# A helical minibinder against bacterial calpastatin

The starting design is a 94-residue minibinder that rests two helices against its target, a bacterial protein annotated as calpastatin. Every structure and every effect on binding described here comes from computation, not experiment.

Target sequence: MGEFLTSDGADPFDLRRFVDAQERVYSSVLSELRDGRKRSHWIWFIFPQLKALGRSPTAIRYGIASLAEASAYLDHDVLGPRLRECAQLVAGIEGSSADEIFGWPDNLKVRSSMTLFARATADNADFRAVLDRFYDGAEDALTVEQLAR

Starting binder: SIEELEAEKEALEEINAELQKIRRALQRIAKRPRAARARANGEDAEFLDEILKPLRQSIDALGDKLAKLDEAIFMIEEEIAEEASESDDDDEDQ

The two are predicted to dock like this:
Amino acid sequence: MGEFLTSDGADPFDLRRFVDAQERVYSSVLSELRDGRKRSHWIWFIFPQLKALGRSPTAIRYGIASLAEASAYLDHDVLGPRLRECAQLVAGIEGSSADEIFGWPDNLKVRSSMTLFARATADNADFRAVLDRFYDGAEDALTVEQLAR
Amino acid sequence: SIEELEAEKEALEEINAELQKIRRALQRIAKRPRAARARANGEDAEFLDEILKPLRQSIDALGDKLAKLDEAIFMIEEEIAEEASESDDDDEDQ
Repeated sequence: MGEFLTSDGADPFDLRRFVDAQERVYSSVLSELRDGRKRSHWIWFIFPQLKALGRSPTAIRYGIASLAEASAYLDHDVLGPRLRECAQLVAGIEGSSADEIFGWPDNLKVRSSMTLFARATADNADFRAVLDRFYDGAEDALTVEQLAR
Repeated sequence: SIEELEAEKEALEEINAELQKIRRALQRIAKRPRAARARANGEDAEFLDEILKPLRQSIDALGDKLAKLDEAIFMIEEEIAEEASESDDDDEDQ
């Protein structure tokens, strides 16, 4: 493994955009996931997907451009733990389908996001647990195809 | 104003919630005909395709509208957050 570059104050992927977006809503995200039902609009920056899959300005703004960015997201002191906390809460939801929890199209975005981050780290059990629980272990084919390019 | 934006957001969220329910209901209605289609042949299959086609089109159209509605609501939330930040800055200037 190469040494991960740490430069306090440097943010080559602009990960701050995620920190800023989450700042006002993260407690609501946790409450909604604990209740097993998404009720507000946070999917783009709580479960980010590859930028190439996005078609709206918001999906592009919070799109992850590469595995390198996804890895940096997971290594971020705030964002990494938050993503794993959210994935663990989702994997623990019982009695509901992904459609019932997230609605359309957010249920597809969760699958895309969990696929991306499962491929960004060897320590991917949190993300694969969501795929196993709600998507029959099946990765998002569009994400896999984009990462193979 | 923030109050006007919050009222607009609430109205769109109510529409989003109802369209999600409608889309979900259509998917439930489609379950049995889809299962019957999987087993059907010849004229029975053609008849079920004719029934299923407009149902699929409605489900897809609702999905497209829901995606646009999600974006619109988020953009309103961003505007509310921006105006709240500007209000805090104005307090500093006083």

On binder helix 1, Q20 and R23 meet target G103 and W104, while R23 and R24 form salt bridges with target D99. On helix 2, A67 touches target P105, and the stretch from D70 to E78 covers target H41, W44, F45, S56 and T58 and reaches the target's own R24. Each mutant is made from, and compared with, the best design so far, called the working design.

## Helix 1 and its polar contacts

The first edit is R24->W. Binder R24 forms a salt bridge with target D99 and a hydrogen bond to its backbone. The mutant ranks about level with the start and is not kept. The tryptophan lies against target R37, while binder Q20 loses its hold on target G103 and W104. An aromatic ring can pair well with arginine, so the new contact may offset the lost ones.

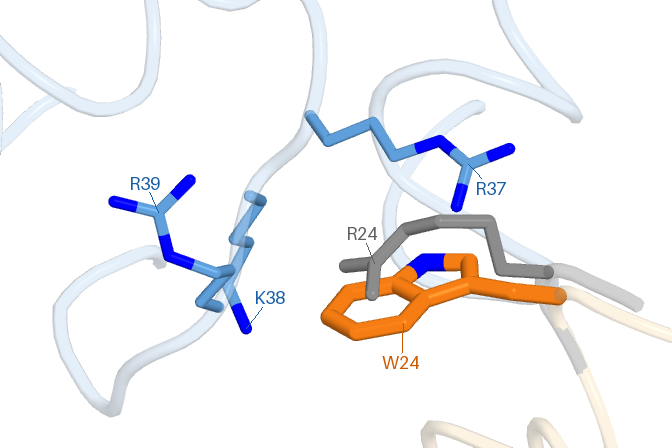
R24->W near target R37, K38 and R39, with the old binder overlaid on the new pose; the old side chain is gray, the new one orange and the target's residues blue. In every panel, a dashed line is a polar contact in that particular model; the text follows the consensus of the predictions, so the two can differ.

E13->Q changes a binder glutamate that only grazes target H41. This mutant is predicted to bind worse, and E13 stays. No reliable pose emerges, so there are no new contacts to read. Glutamine keeps the shape of glutamate but drops its charge, which suggests that a negative charge is useful beside this basic stretch of the target.

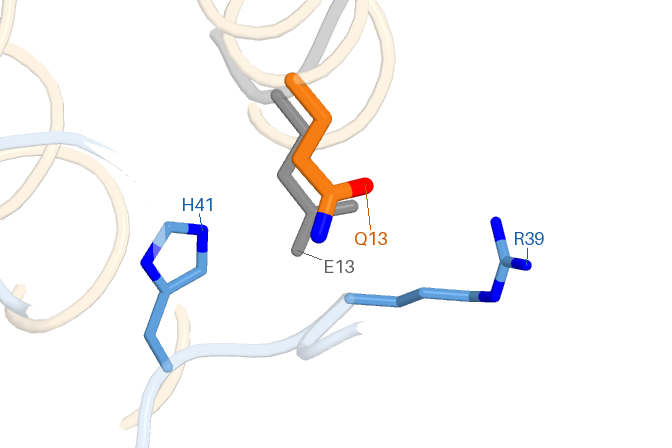
E13->Q, with target R39 and H41.

Next comes E13->I/Q20->F/E78->Y. In the binder, E13 brushes target H41, Q20 touches target G103 and hydrogen-bonds to the W104 backbone, and E78 pairs with target R24. The combination is predicted to be severely damaging and is dropped. Its placement on the target is uncertain. Replacing polar groups with largely hydrophobic ones may cost too many specific interactions, but no single edit can be blamed.

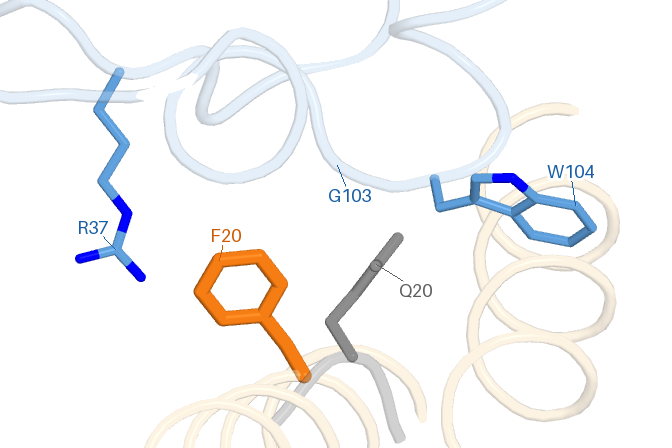
Q20->F, with target R37, G103 and W104.

## Helix 2, from target R24 to T58

Binder A81, which hardly reaches target R24, is the site of A81->L. The mutant outperforms the start in silico and becomes the working design. Leucine now rests against that arginine. Arginine has a hydrocarbon stem beneath its charged tip, and the longer leucine probably buries surface that alanine leaves exposed.

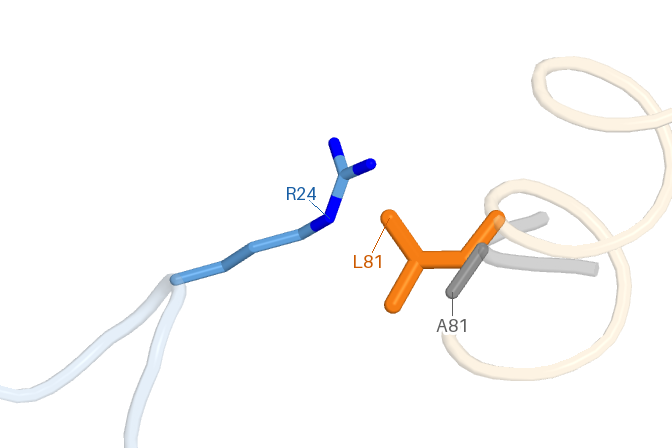
A81->L beside target R24.

E71->D shortens a binder side chain that hydrogen-bonds to target S56 and T58, including the T58 backbone. It ranks lower, so glutamate is retained. Aspartate makes only a glancing contact with S56, and binder A67 comes away from target P105. The charge is the same, so the likely problem is reach: with one methylene fewer, the carboxylate falls short of its partners.

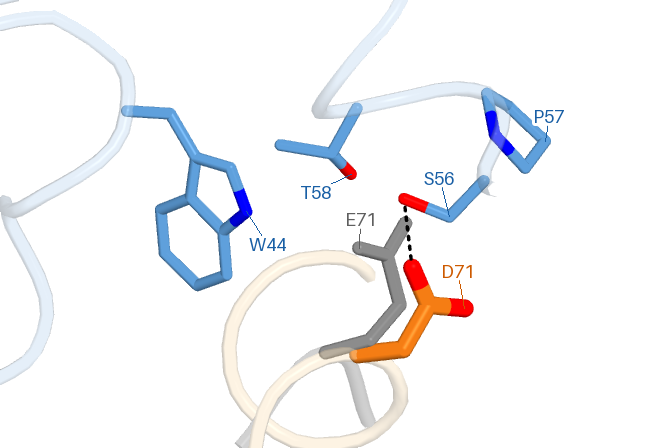
E71->D, with target W44, S56, P57 and T58.

In D70->S, the outgoing binder aspartate hydrogen-bonds to target H41, leans on W44 and sits near the negatively charged D106. This mutant is superior by the score and is carried forward. Serine keeps the W44 contact, though in this pose not the hydrogen bond. Relief from the repulsion with D106 plausibly outweighs that loss.

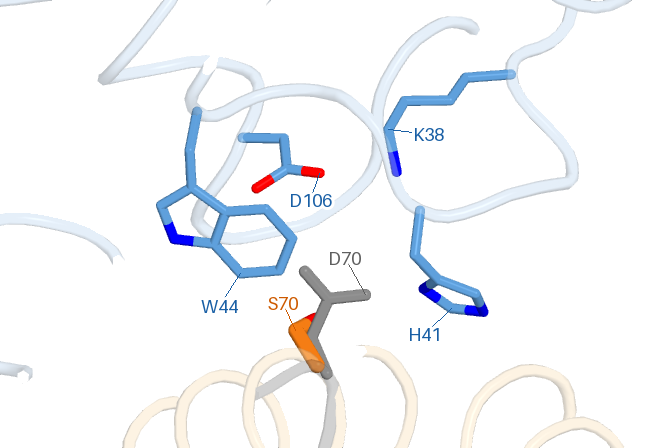
D70->S among target K38, H41, W44 and D106.

I73->R replaces a binder isoleucine lying against target H41. The result underperforms the working design in silico and is set aside. Arginine still touches H41, and binder Q20 gains contact with target W104, but binder A67 and E71 lose their packing against target P105 and T58, respectively. A long, positive side chain may suit this basic neighborhood poorly and disturb the seating of the helix.

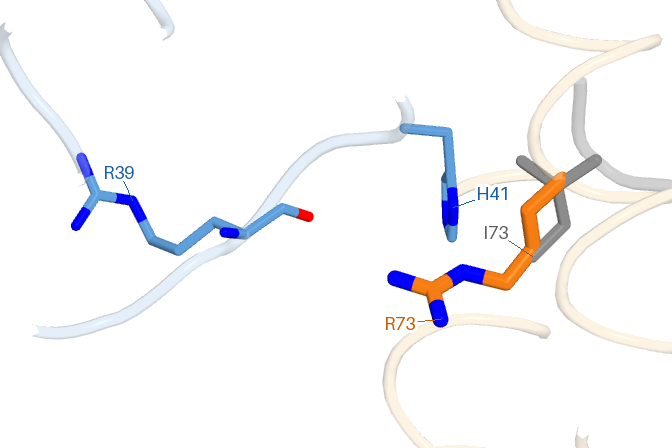
I73->R, with target R39 and H41.

## The aromatic residues of the target

Binder R23 both pairs with target D99 and lies along W104, and the next edit is R23->M. The change is predicted to be advantageous and joins the working design. Methionine keeps the W104 contact, binder Q20 and Q27 also settle against that ring, and binder E13 closes on target H41. The salt bridge is gone, as are the bonds from binder R24 to D99. Closer packing around the tryptophan seems to be worth more here than these ion pairs.

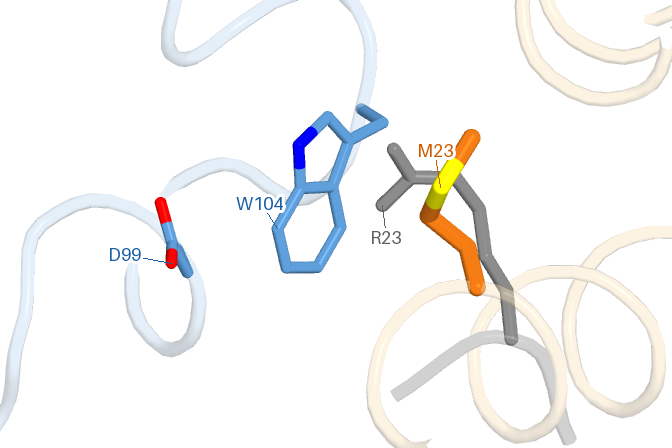
R23->M, with target D99 and W104.

Q27->M/L66->I/F74->P alters both binder helices. Q27 touches target W104, L66 skims W104 and P105, and F74 nestles among target W44, F45 and T58. The mutant ranks far lower and is discarded, and the complex cannot be modelled with confidence. Proline is the natural suspect, since it removes a central aromatic ring and lacks the backbone NH that a helix needs. With the edits made together, however, that remains an inference.

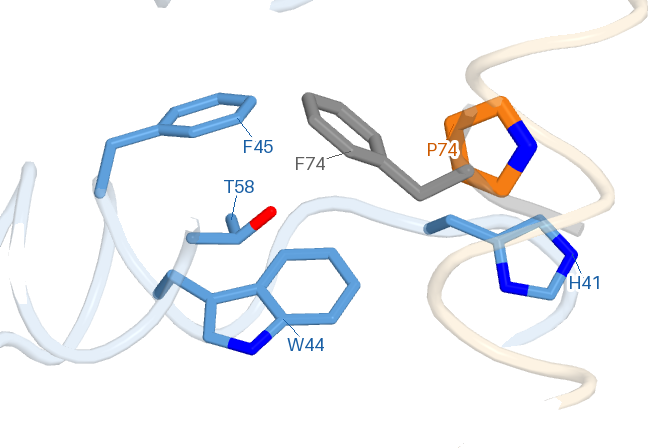
F74->P, with target H41, W44, F45 and T58.

## The margins of helix 2

I59->K changes a binder residue with no lasting contact to the target. Predicted binding is essentially unchanged, and the edit is not adopted. Lysine finds no steady partner either, which fits a position outside the interface in this pose.

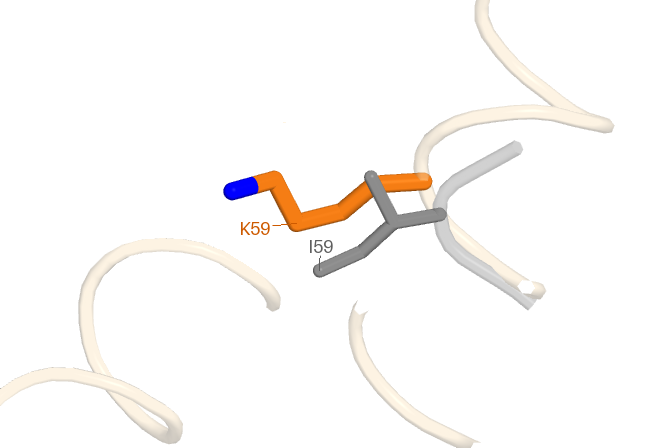
I59->K, with no target residue near enough to be shown.

Binder D64, likewise without a stable partner on the target, undergoes D64->A. The edit is predicted to be tolerated, with no gain, so the working design keeps D64. Alanine is just as unengaged, and the charge here appears to matter little.

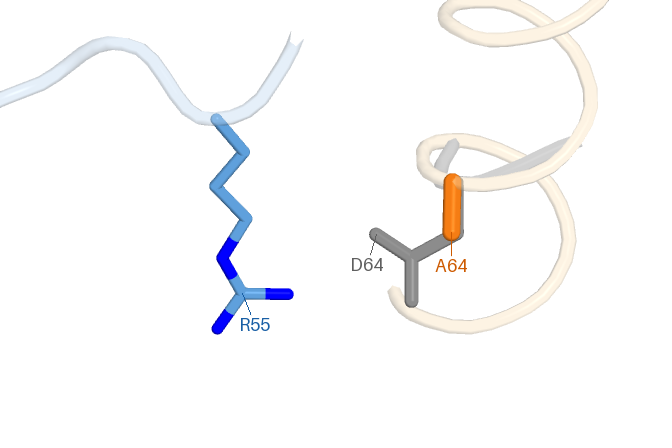
D64->A, with target R55.

E77->G removes a binder side chain that by now only brushes target H41. The score hardly moves, and E77 remains. Glycine makes no steady contact, suggesting that the glutamate contributes little. Glycine generally destabilizes helices, but no net cost shows in this prediction.

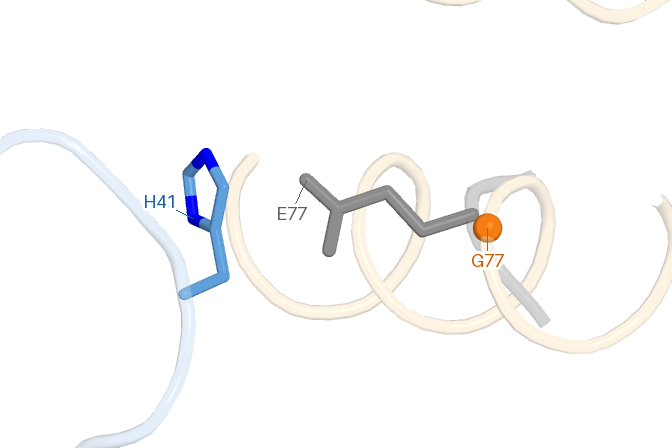
E77->G near target H41.

## The target's D99 to W104 segment and H41

Q20->W/I59->K/D60->H comes next. Binder Q20 lies against target G103 and W104 and hydrogen-bonds to the W104 backbone, while binder I59 and D60 have no steady contacts. This mutant is predicted to bind better, and all three edits enter the working design.

The binder shifts on the target. Its W20 covers target G103, K59 forms a salt bridge with target D99, and H60 meets target W104, which binder M23 and Q27 leave. Q27 instead bonds to the D99 backbone, binder E13 no longer lies flush with target H41, and binder R24 comes against target R37 despite their like charges. Glycine leaves room for a broad ring, which may suit W20, but the credit cannot be divided among the edits. Since I59->K alone is neutral, its salt bridge apparently depends on the new pose.

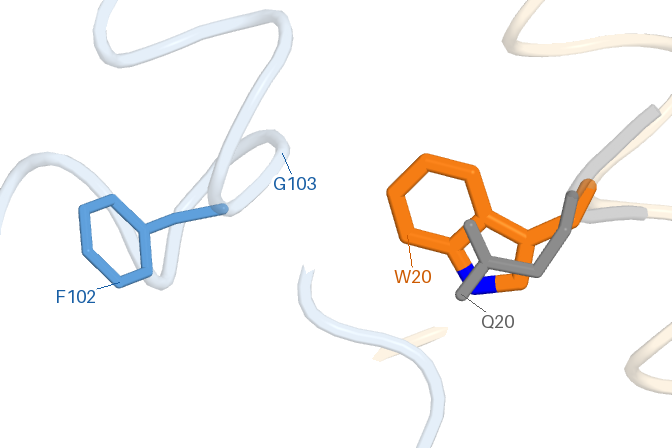
Q20->W beside target F102 and G103, with the old binder overlaid on the new pose.

In the shifted pose, binder E13 hydrogen-bonds to target H41, and the next mutant carries E13->Y. It is far inferior by the score, so glutamate is kept. Tyrosine scarcely touches H41, binder W20 loses target G103, and binder S70 gains contact with target W44. Both glutamine and tyrosine remove the negative charge, which is probably the shared cost, and the bulk of tyrosine may add to it.

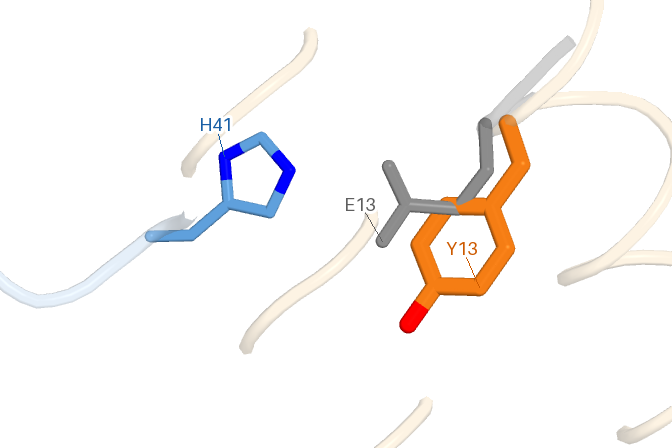
E13->Y near target H41.

K31->R swaps one base for another where the binder forms a salt bridge with target E100. The mutant ranks about the same and is not taken up. Arginine preserves the bridge and adds a hydrogen bond to the backbone of target G95, while binder W20 loses target G103 and binder Q27 loses a hydrogen bond to target D99. These gains and losses seem to cancel.

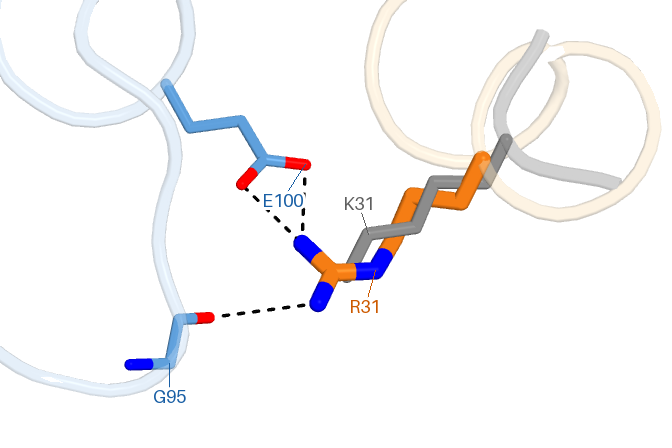
K31->R, with target G95 and E100.

## The interface as a whole

The best design carries Q20->W/R23->M/I59->K/D60->H/D70->S/A81->L. It ranks far higher than the start, and its interface is predicted with confidence.

Final binder: SIEELEAEKEALEEINAELWKIMRALQRIAKRPRAARARANGEDAEFLDEILKPLRQSKHALGDKLAKLSEAIFMIEEEILEEASESDDDDEDQ

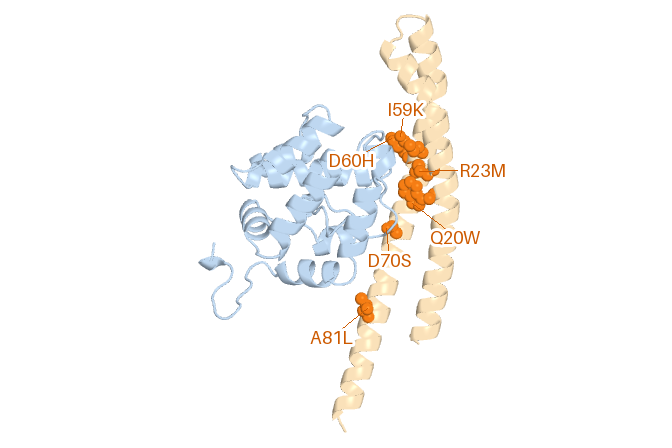
The whole final complex, with the target pale blue, the binder pale orange and the side chains that differ from the start as orange spheres.

The predictions favor a helix 2 that keeps the aromatic F74 against target W44, F45, T58 and Y62, with E71 long enough to hydrogen-bond to target S56 and T58. Beside target H41, they prefer a small, neutral serine at binder position 70, isoleucine over arginine at 73, and glutamate at 13. Leucine at 81 covers target R24, while binder E78 now pairs with target R61.

Across the interface, the modelled binder offers basic side chains at 31 and 59 to target E100 and D99, and rings at 20 and 60 to target G103 and W104, although the edits at 20, 59 and 60 are supported only as a set. Methionine is favored over arginine at 23, a preference seen before the pose shifts. Binder positions 64 and 77 look permissive where tested.

The computed results argue against removing the charge at binder position 13, shortening E71, placing an acid near target D106 or putting arginine at 73. With less certainty, they also argue against proline in place of F74 and against stripping several polar contacts at once.